# A nanobody against a bacterial zinc-binding protein

The starting design is a nanobody that sits on a patch of helices and loops of its target, a bacterial zinc-binding protein. It makes contact through its second and third binding loops (CDR2 and CDR3) and nearby framework.

Target: MLQTIPTCGCSCNSSASRLIFSCSGCHDVGDLSDRVARKMEKDGLGKMACLAGIGGRVSGLMMSAEAASAIVAIDGCALNCAQKTLSQAGFDRVTHLCLADLAFKIGGTEVTDEAIARVVQHVNDIS

Starting nanobody: QVQLVESGGGLVQAGGSLRLSCAASGIDLDDYVTGWYRQAPGKERELVAGILPGGGDTYYADSVKGRFTISRDNAKNTVYLQMNSLKPEDTAVYYCAARDRSSSSSRYWGQGTQVTVSS

All structures and outcomes described here are computed predictions, plausible but untested by experiment. Residues are numbered sequentially along each chain, not by an antibody scheme.

In CDR2, Leu52 rests against target Arg57, Met62 and Ala89, Asp57 pairs with target Arg57, and Tyr59 lies along the helix bearing target Glu66. Framework residues Leu47 and Tyr60 meet the same helix. In CDR3, Arg99 and Arg107 form salt bridges with target Glu66, while Arg101 lies against target Gly90 and Asp92.

## Position 57 and the CDR3 loop

The first mutant is Asp57→Trp + Ser102→Tyr. Binder Asp57 forms a salt bridge with target Arg57, and Ser102 grazes target Asp92 and Arg93. Carrying both edits, the binder is predicted to bind far worse than the starting design, which remains the reference. No reliable pose emerges. One or both bulky rings may not fit, but their effects cannot be separated.

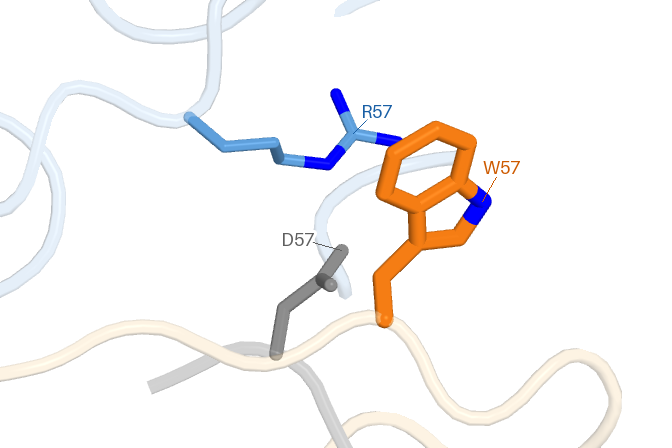
Asp57→Trp beside target Arg57, with the old side chain gray, the new one orange and the target blue. These views use one predicted model apiece and draw its polar contacts as dashes; the text counts only contacts that most of the models share.

In Ser104→Arg + Ser106→Tyr, the first serine only brushes target Arg93 and the second has no lasting contact. Predicted affinity increases, and this mutant becomes the reference. Arg104 hydrogen-bonds to the backbone of target Ala65 and Ala68 and rests on Ile71. Tyr106 lies against target Glu66 and hydrogen-bonds to it. Binder Tyr59 also settles against that glutamate, while Arg107 loses its salt bridge there. The longer side chains probably reach surface that serine cannot.

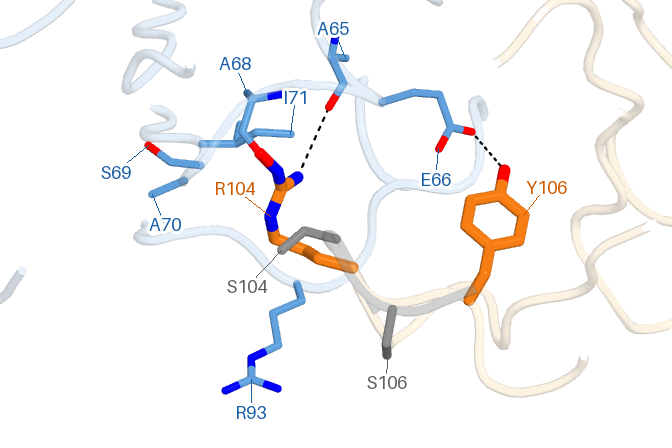
Ser104→Arg + Ser106→Tyr among target residues including Ala65, Glu66, Ala68, Ile71 and Arg93.

Arg104→Leu replaces the arginine that now meets target Ala65, Ala68 and Ile71. The modelled interaction loses much of its strength against the reference, and no dependable pose is found. A leucine side chain cannot donate hydrogen bonds, which suggests that this site needs a long polar group.

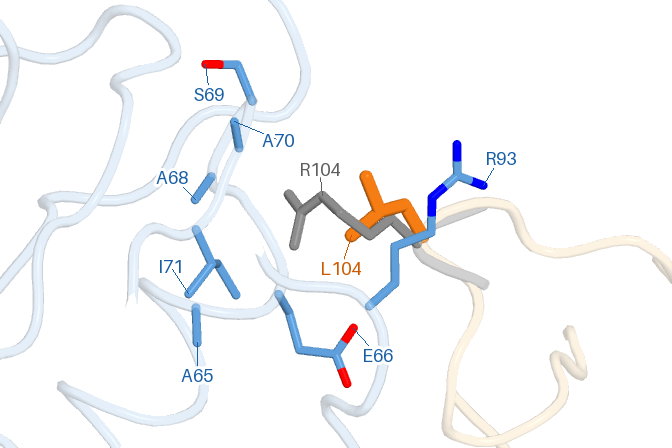
Arg104→Leu laid onto the earlier pose, near target Ala65, Ala68, Ile71 and Arg93.

Asp57→Gly removes the binder side chain that rests on target Arg57 and pairs with its charge. The predicted grip tightens, and the edit joins the reference. Gly57 makes no lasting contact, but the backbone of neighbouring Gly56 now hydrogen-bonds to target Arg57. Glycine's flexibility may let the loop adopt a shape worth more than the salt bridge.

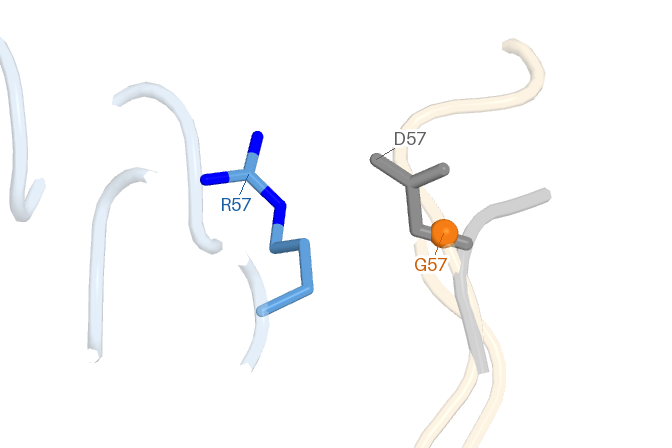
Asp57→Gly beside target Arg57.

Arg101→Lys alters a residue that hydrogen-bonds to the backbone of target Ser87, lies against Gly90, and holds Asp92 by both a backbone hydrogen bond and a salt bridge. With lysine, the binder is expected to bind more readily, and this mutant becomes the reference. The salt bridge disappears while the other contacts persist, so the contacts do not explain the gain.

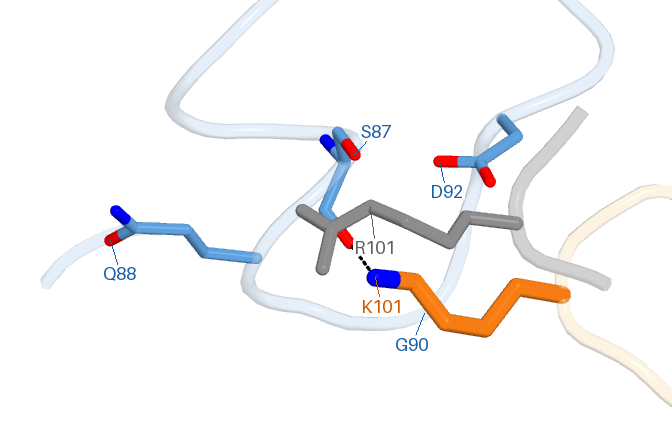
Arg101→Lys with target Ser87, Gln88, Gly90 and Asp92.

Ser105→Glu puts a negative charge at a position with no stable target contact. Calculations indicate that the edit is roughly neutral toward complex formation, and it is not kept. The glutamate also finds no partner and probably faces solvent.

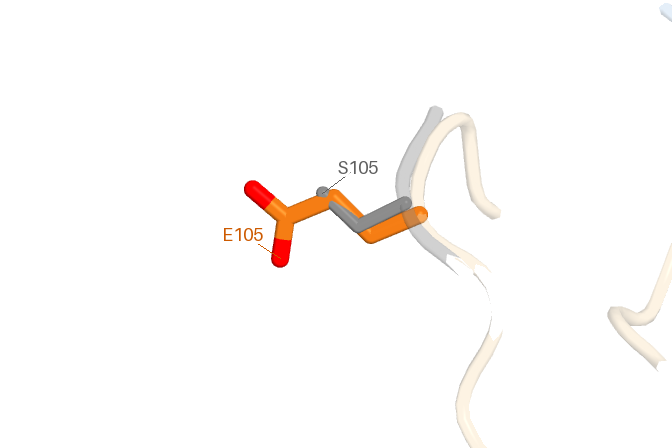
Ser105→Glu, with no target residue close enough to draw.

## The CDR2 turn and position 106

Gly57→Asp + Tyr106→Gln restores aspartate in place of a glycine without lasting contacts and replaces the tyrosine on target Glu66. Carrying this pair, the binder is predicted to bind far worse than the reference. Salt bridges return from binder Asp57, Lys101 and Arg107 to target Arg57, Asp92 and Glu66, respectively. However, Gln106 does not engage the target, the Gly56 hydrogen bond is lost, and Tyr59 no longer presses on target Glu66. The added charge pairs apparently cannot make up the difference.

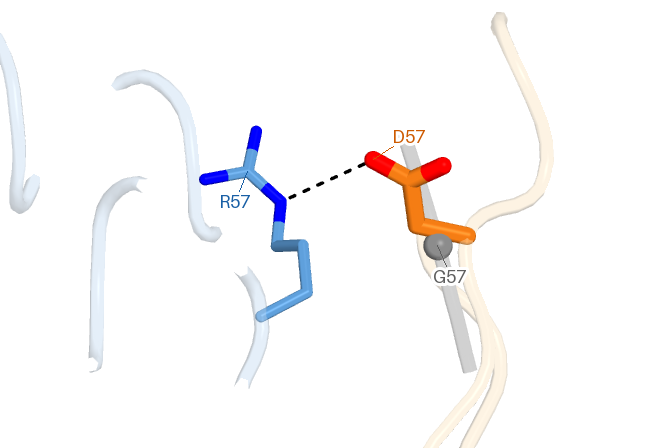
Gly57→Asp beside target Arg57.

Thr58→Leu changes a residue that only skims target Arg57. Computed affinity decreases relative to the reference. Leucine touches that arginine just as lightly, leaving no evident cause among the contacts.

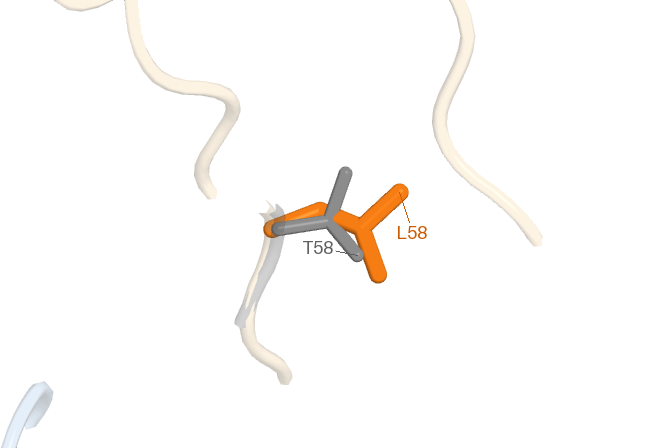
Thr58→Leu, with no target residue within drawing distance.

Tyr106→Ser takes away the ring that covers target Glu66 and hydrogen-bonds to it. The modelled interaction loses strength against the reference. Ser106 has no lasting contact, and Tyr59 loses its packing against target Glu66, although Arg107 regains its salt bridge. Binder Arg104 trades target Arg93 for Glu66 and Phe91, while binder Arg99 leaves Phe91. This single reversion isolates a contribution from Tyr106, which may also help position its neighbours.

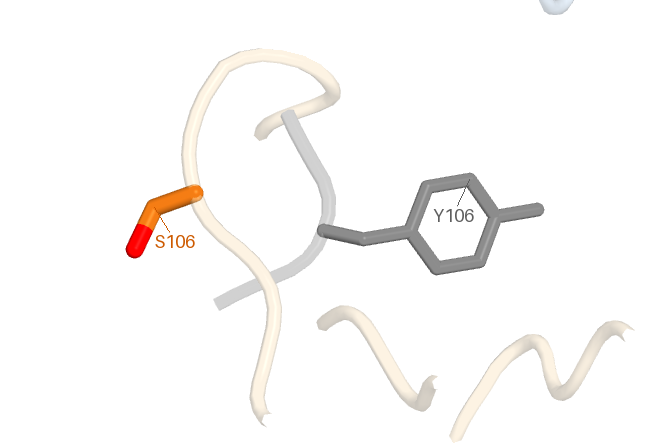
Tyr106→Ser, with the old binder laid onto the new pose and no target residue near enough to show.

## Along the target helix

Leu52→Phe enlarges the side chain nestled among target Arg57, Met62 and Ala89. The predicted grip loosens sharply, and the binder cannot be placed with confidence. Both residues are hydrophobic, so the likely difficulty is fitting a broad, rigid ring into a space that suits leucine.

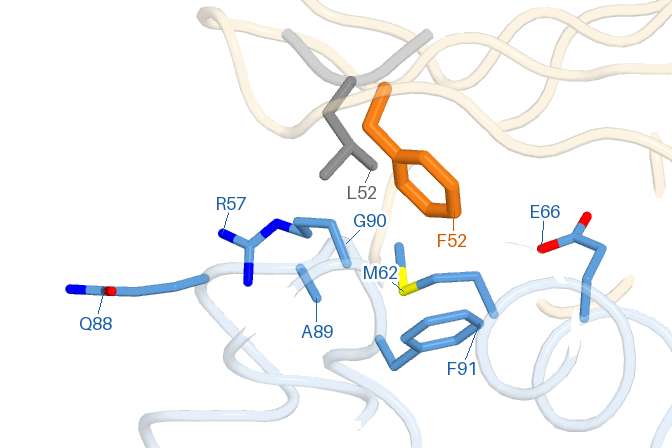
Leu52→Phe among target residues including Arg57, Met62, Ala89 and Phe91.

Tyr59→Asn replaces the binder ring that spans target Ser59, Met62, Met63 and Glu66 and hydrogen-bonds to the last. With asparagine, the binder is expected to bind far less readily, and its pose becomes uncertain. Asparagine can form hydrogen bonds, but is probably too short and polar to cover the methionines and reach the glutamate.

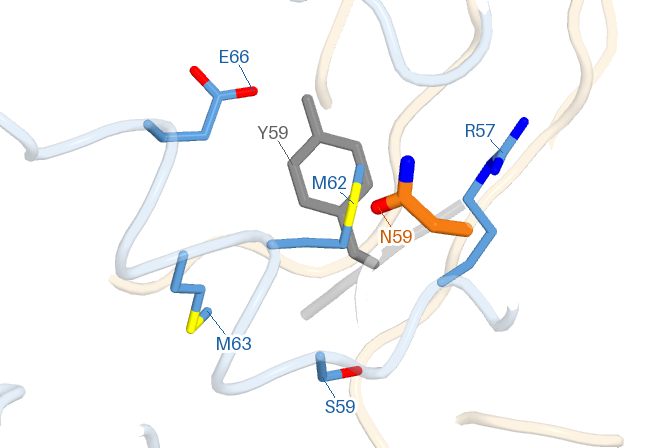
Tyr59→Asn with target Arg57, Ser59, Met62, Met63 and Glu66.

Ser105→Thr + Tyr106→Gln changes a serine with no regular partner and the tyrosine on target Glu66. Calculations indicate that the pair strongly disfavors complex formation. Neither new residue holds the target, and binder Tyr59 again loses its packing against target Glu66 as Arg107 regains its salt bridge. Loss of the tyrosine plausibly contributes, although neither edit is tested alone.

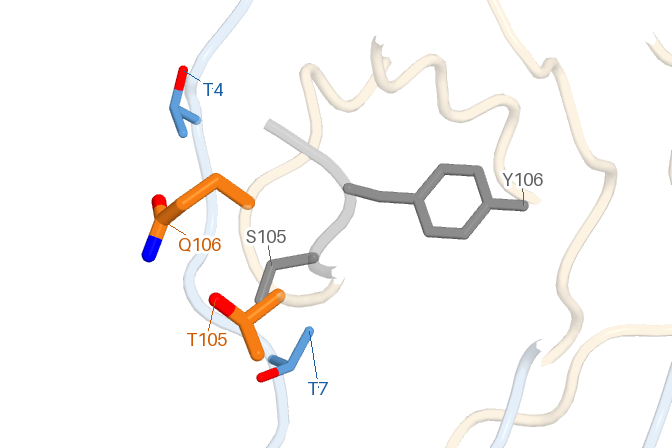
Ser105→Thr + Tyr106→Gln, with the old binder laid onto the new pose and target Thr4 and Thr7 drawn.

## The target loop at Gly90 and the interface margins

Lys101→Tyr alters the residue that meets target Ser87, Gly90 and Asp92. Carrying tyrosine, the binder is predicted to bind worse than the reference. Contacts with target Gly90 and Asp92 survive, but the hydrogen bond to Ser87 does not. Binder Leu52 also loses target Met62, and Arg99 and Arg104 rearrange as in the Tyr106→Ser mutant. A flexible, positively charged side chain probably suits the backbone at this helix end better than a ring does.

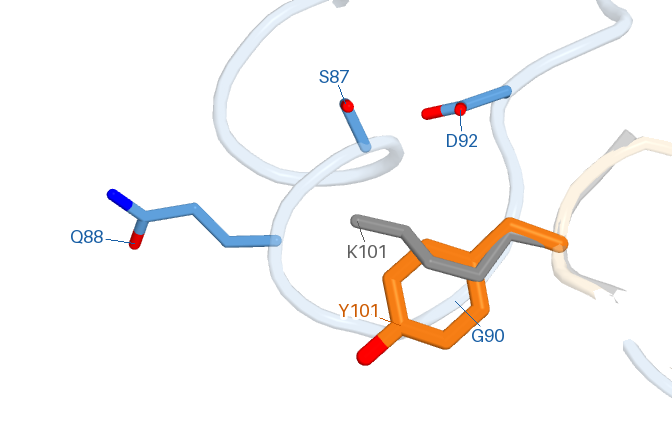
Lys101→Tyr with target Ser87, Gln88, Gly90 and Asp92.

Leu29→Val + Thr34→Met changes CDR1 residues that have no sustained contact with the target. Predicted affinity is roughly maintained, and the reference stands. The new residues also stay out of the interface, which likely explains the tolerance.

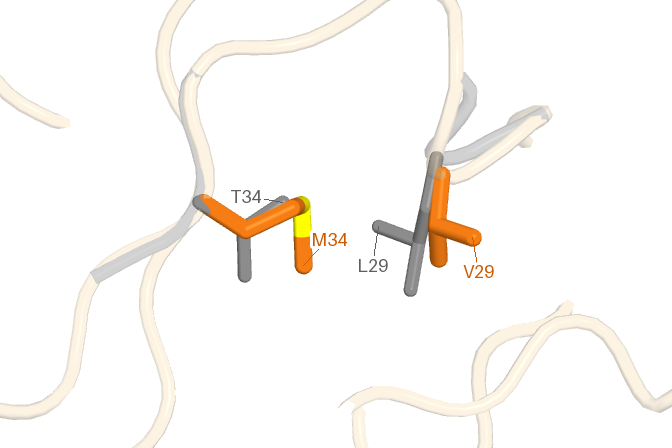
Leu29→Val + Thr34→Met, with no target residue close enough to draw.

Leu52→Asn + Tyr106→Gln replaces the leucine against target Arg57, Met62 and Ala89, together with the tyrosine on target Glu66. The modelled interaction is much weaker than that of the reference. The binder shifts, with Asn52 hydrogen-bonding to the backbone of target Ala89 and Gln106 unengaged. Binder Tyr59 lets go of target Glu66, and Arg99 of target Phe91, although Lys101 and Arg107 gain salt bridges. Lost packing at either edited position could be responsible.

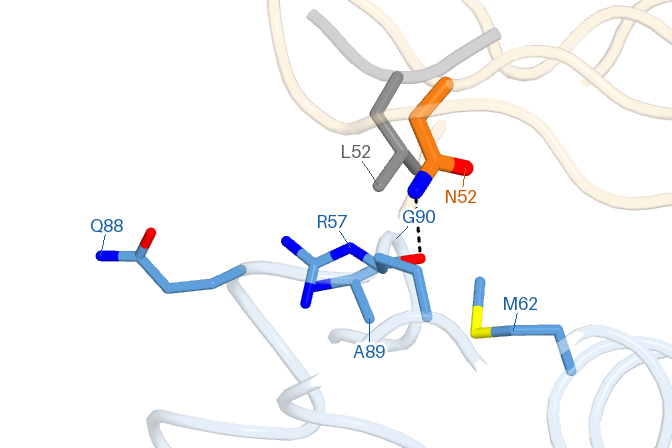
Leu52→Asn with target Arg57, Met62, Gln88, Ala89 and Gly90.

Thr58→Asn changes the threonine in glancing contact with target Arg57. The predicted grip neither tightens nor loosens appreciably, and the edit is not kept. Asparagine makes the same faint contact. Given the leucine result, this position may prefer a small polar residue.

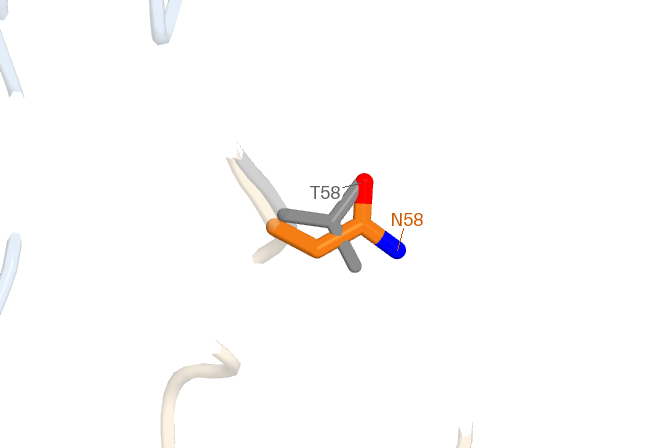
Thr58→Asn, with no target residue near enough to show.

## The interface as a whole

The best design carries Asp57→Gly + Arg101→Lys + Ser104→Arg + Ser106→Tyr. It is predicted to bind far better than the starting design, with a confidently modelled interface.

Final nanobody: QVQLVESGGGLVQAGGSLRLSCAASGIDLDDYVTGWYRQAPGKERELVAGILPGGGGTYYADSVKGRFTISRDNAKNTVYLQMNSLKPEDTAVYYCAARDKSSRSYRYWGQGTQVTVSS

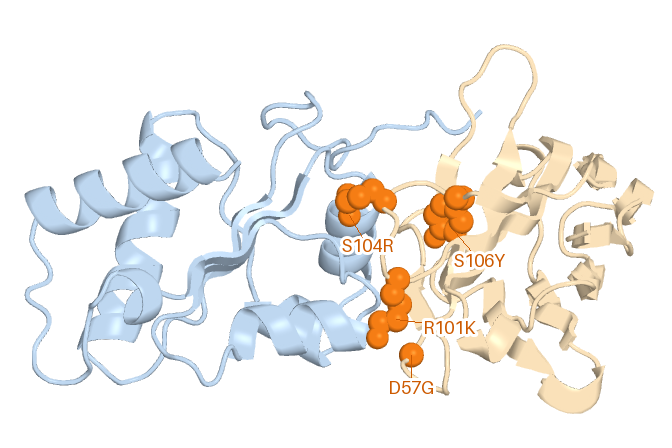
The final complex, with the target pale blue, the binder pale orange and side chains that differ from the start as orange spheres.

Against this target, the predictions favor tyrosines at binder positions 59 and 106 around target Glu66, with Tyr59 also covering the helix's methionines, and a medium-sized aliphatic residue, leucine, at 52. They favor long, positively charged hydrogen-bond donors that reach the target backbone: arginine at 104, and lysine ahead of arginine at 101. Glycine is preferred at 57, probably because it lets the loop backbone meet target Arg57. Binder Leu47, Tyr60 and Arg99 complete the interface, although no mutant tests them.

The predictions disfavor phenylalanine at 52, leucine at 58 or 104, tyrosine at 101, and smaller polar replacements for Tyr59 or Tyr106. They show no gain from the edits tried in CDR1 or at 105. Above all, they caution against trading close packing and hydrogen bonds to backbone for extra salt bridges.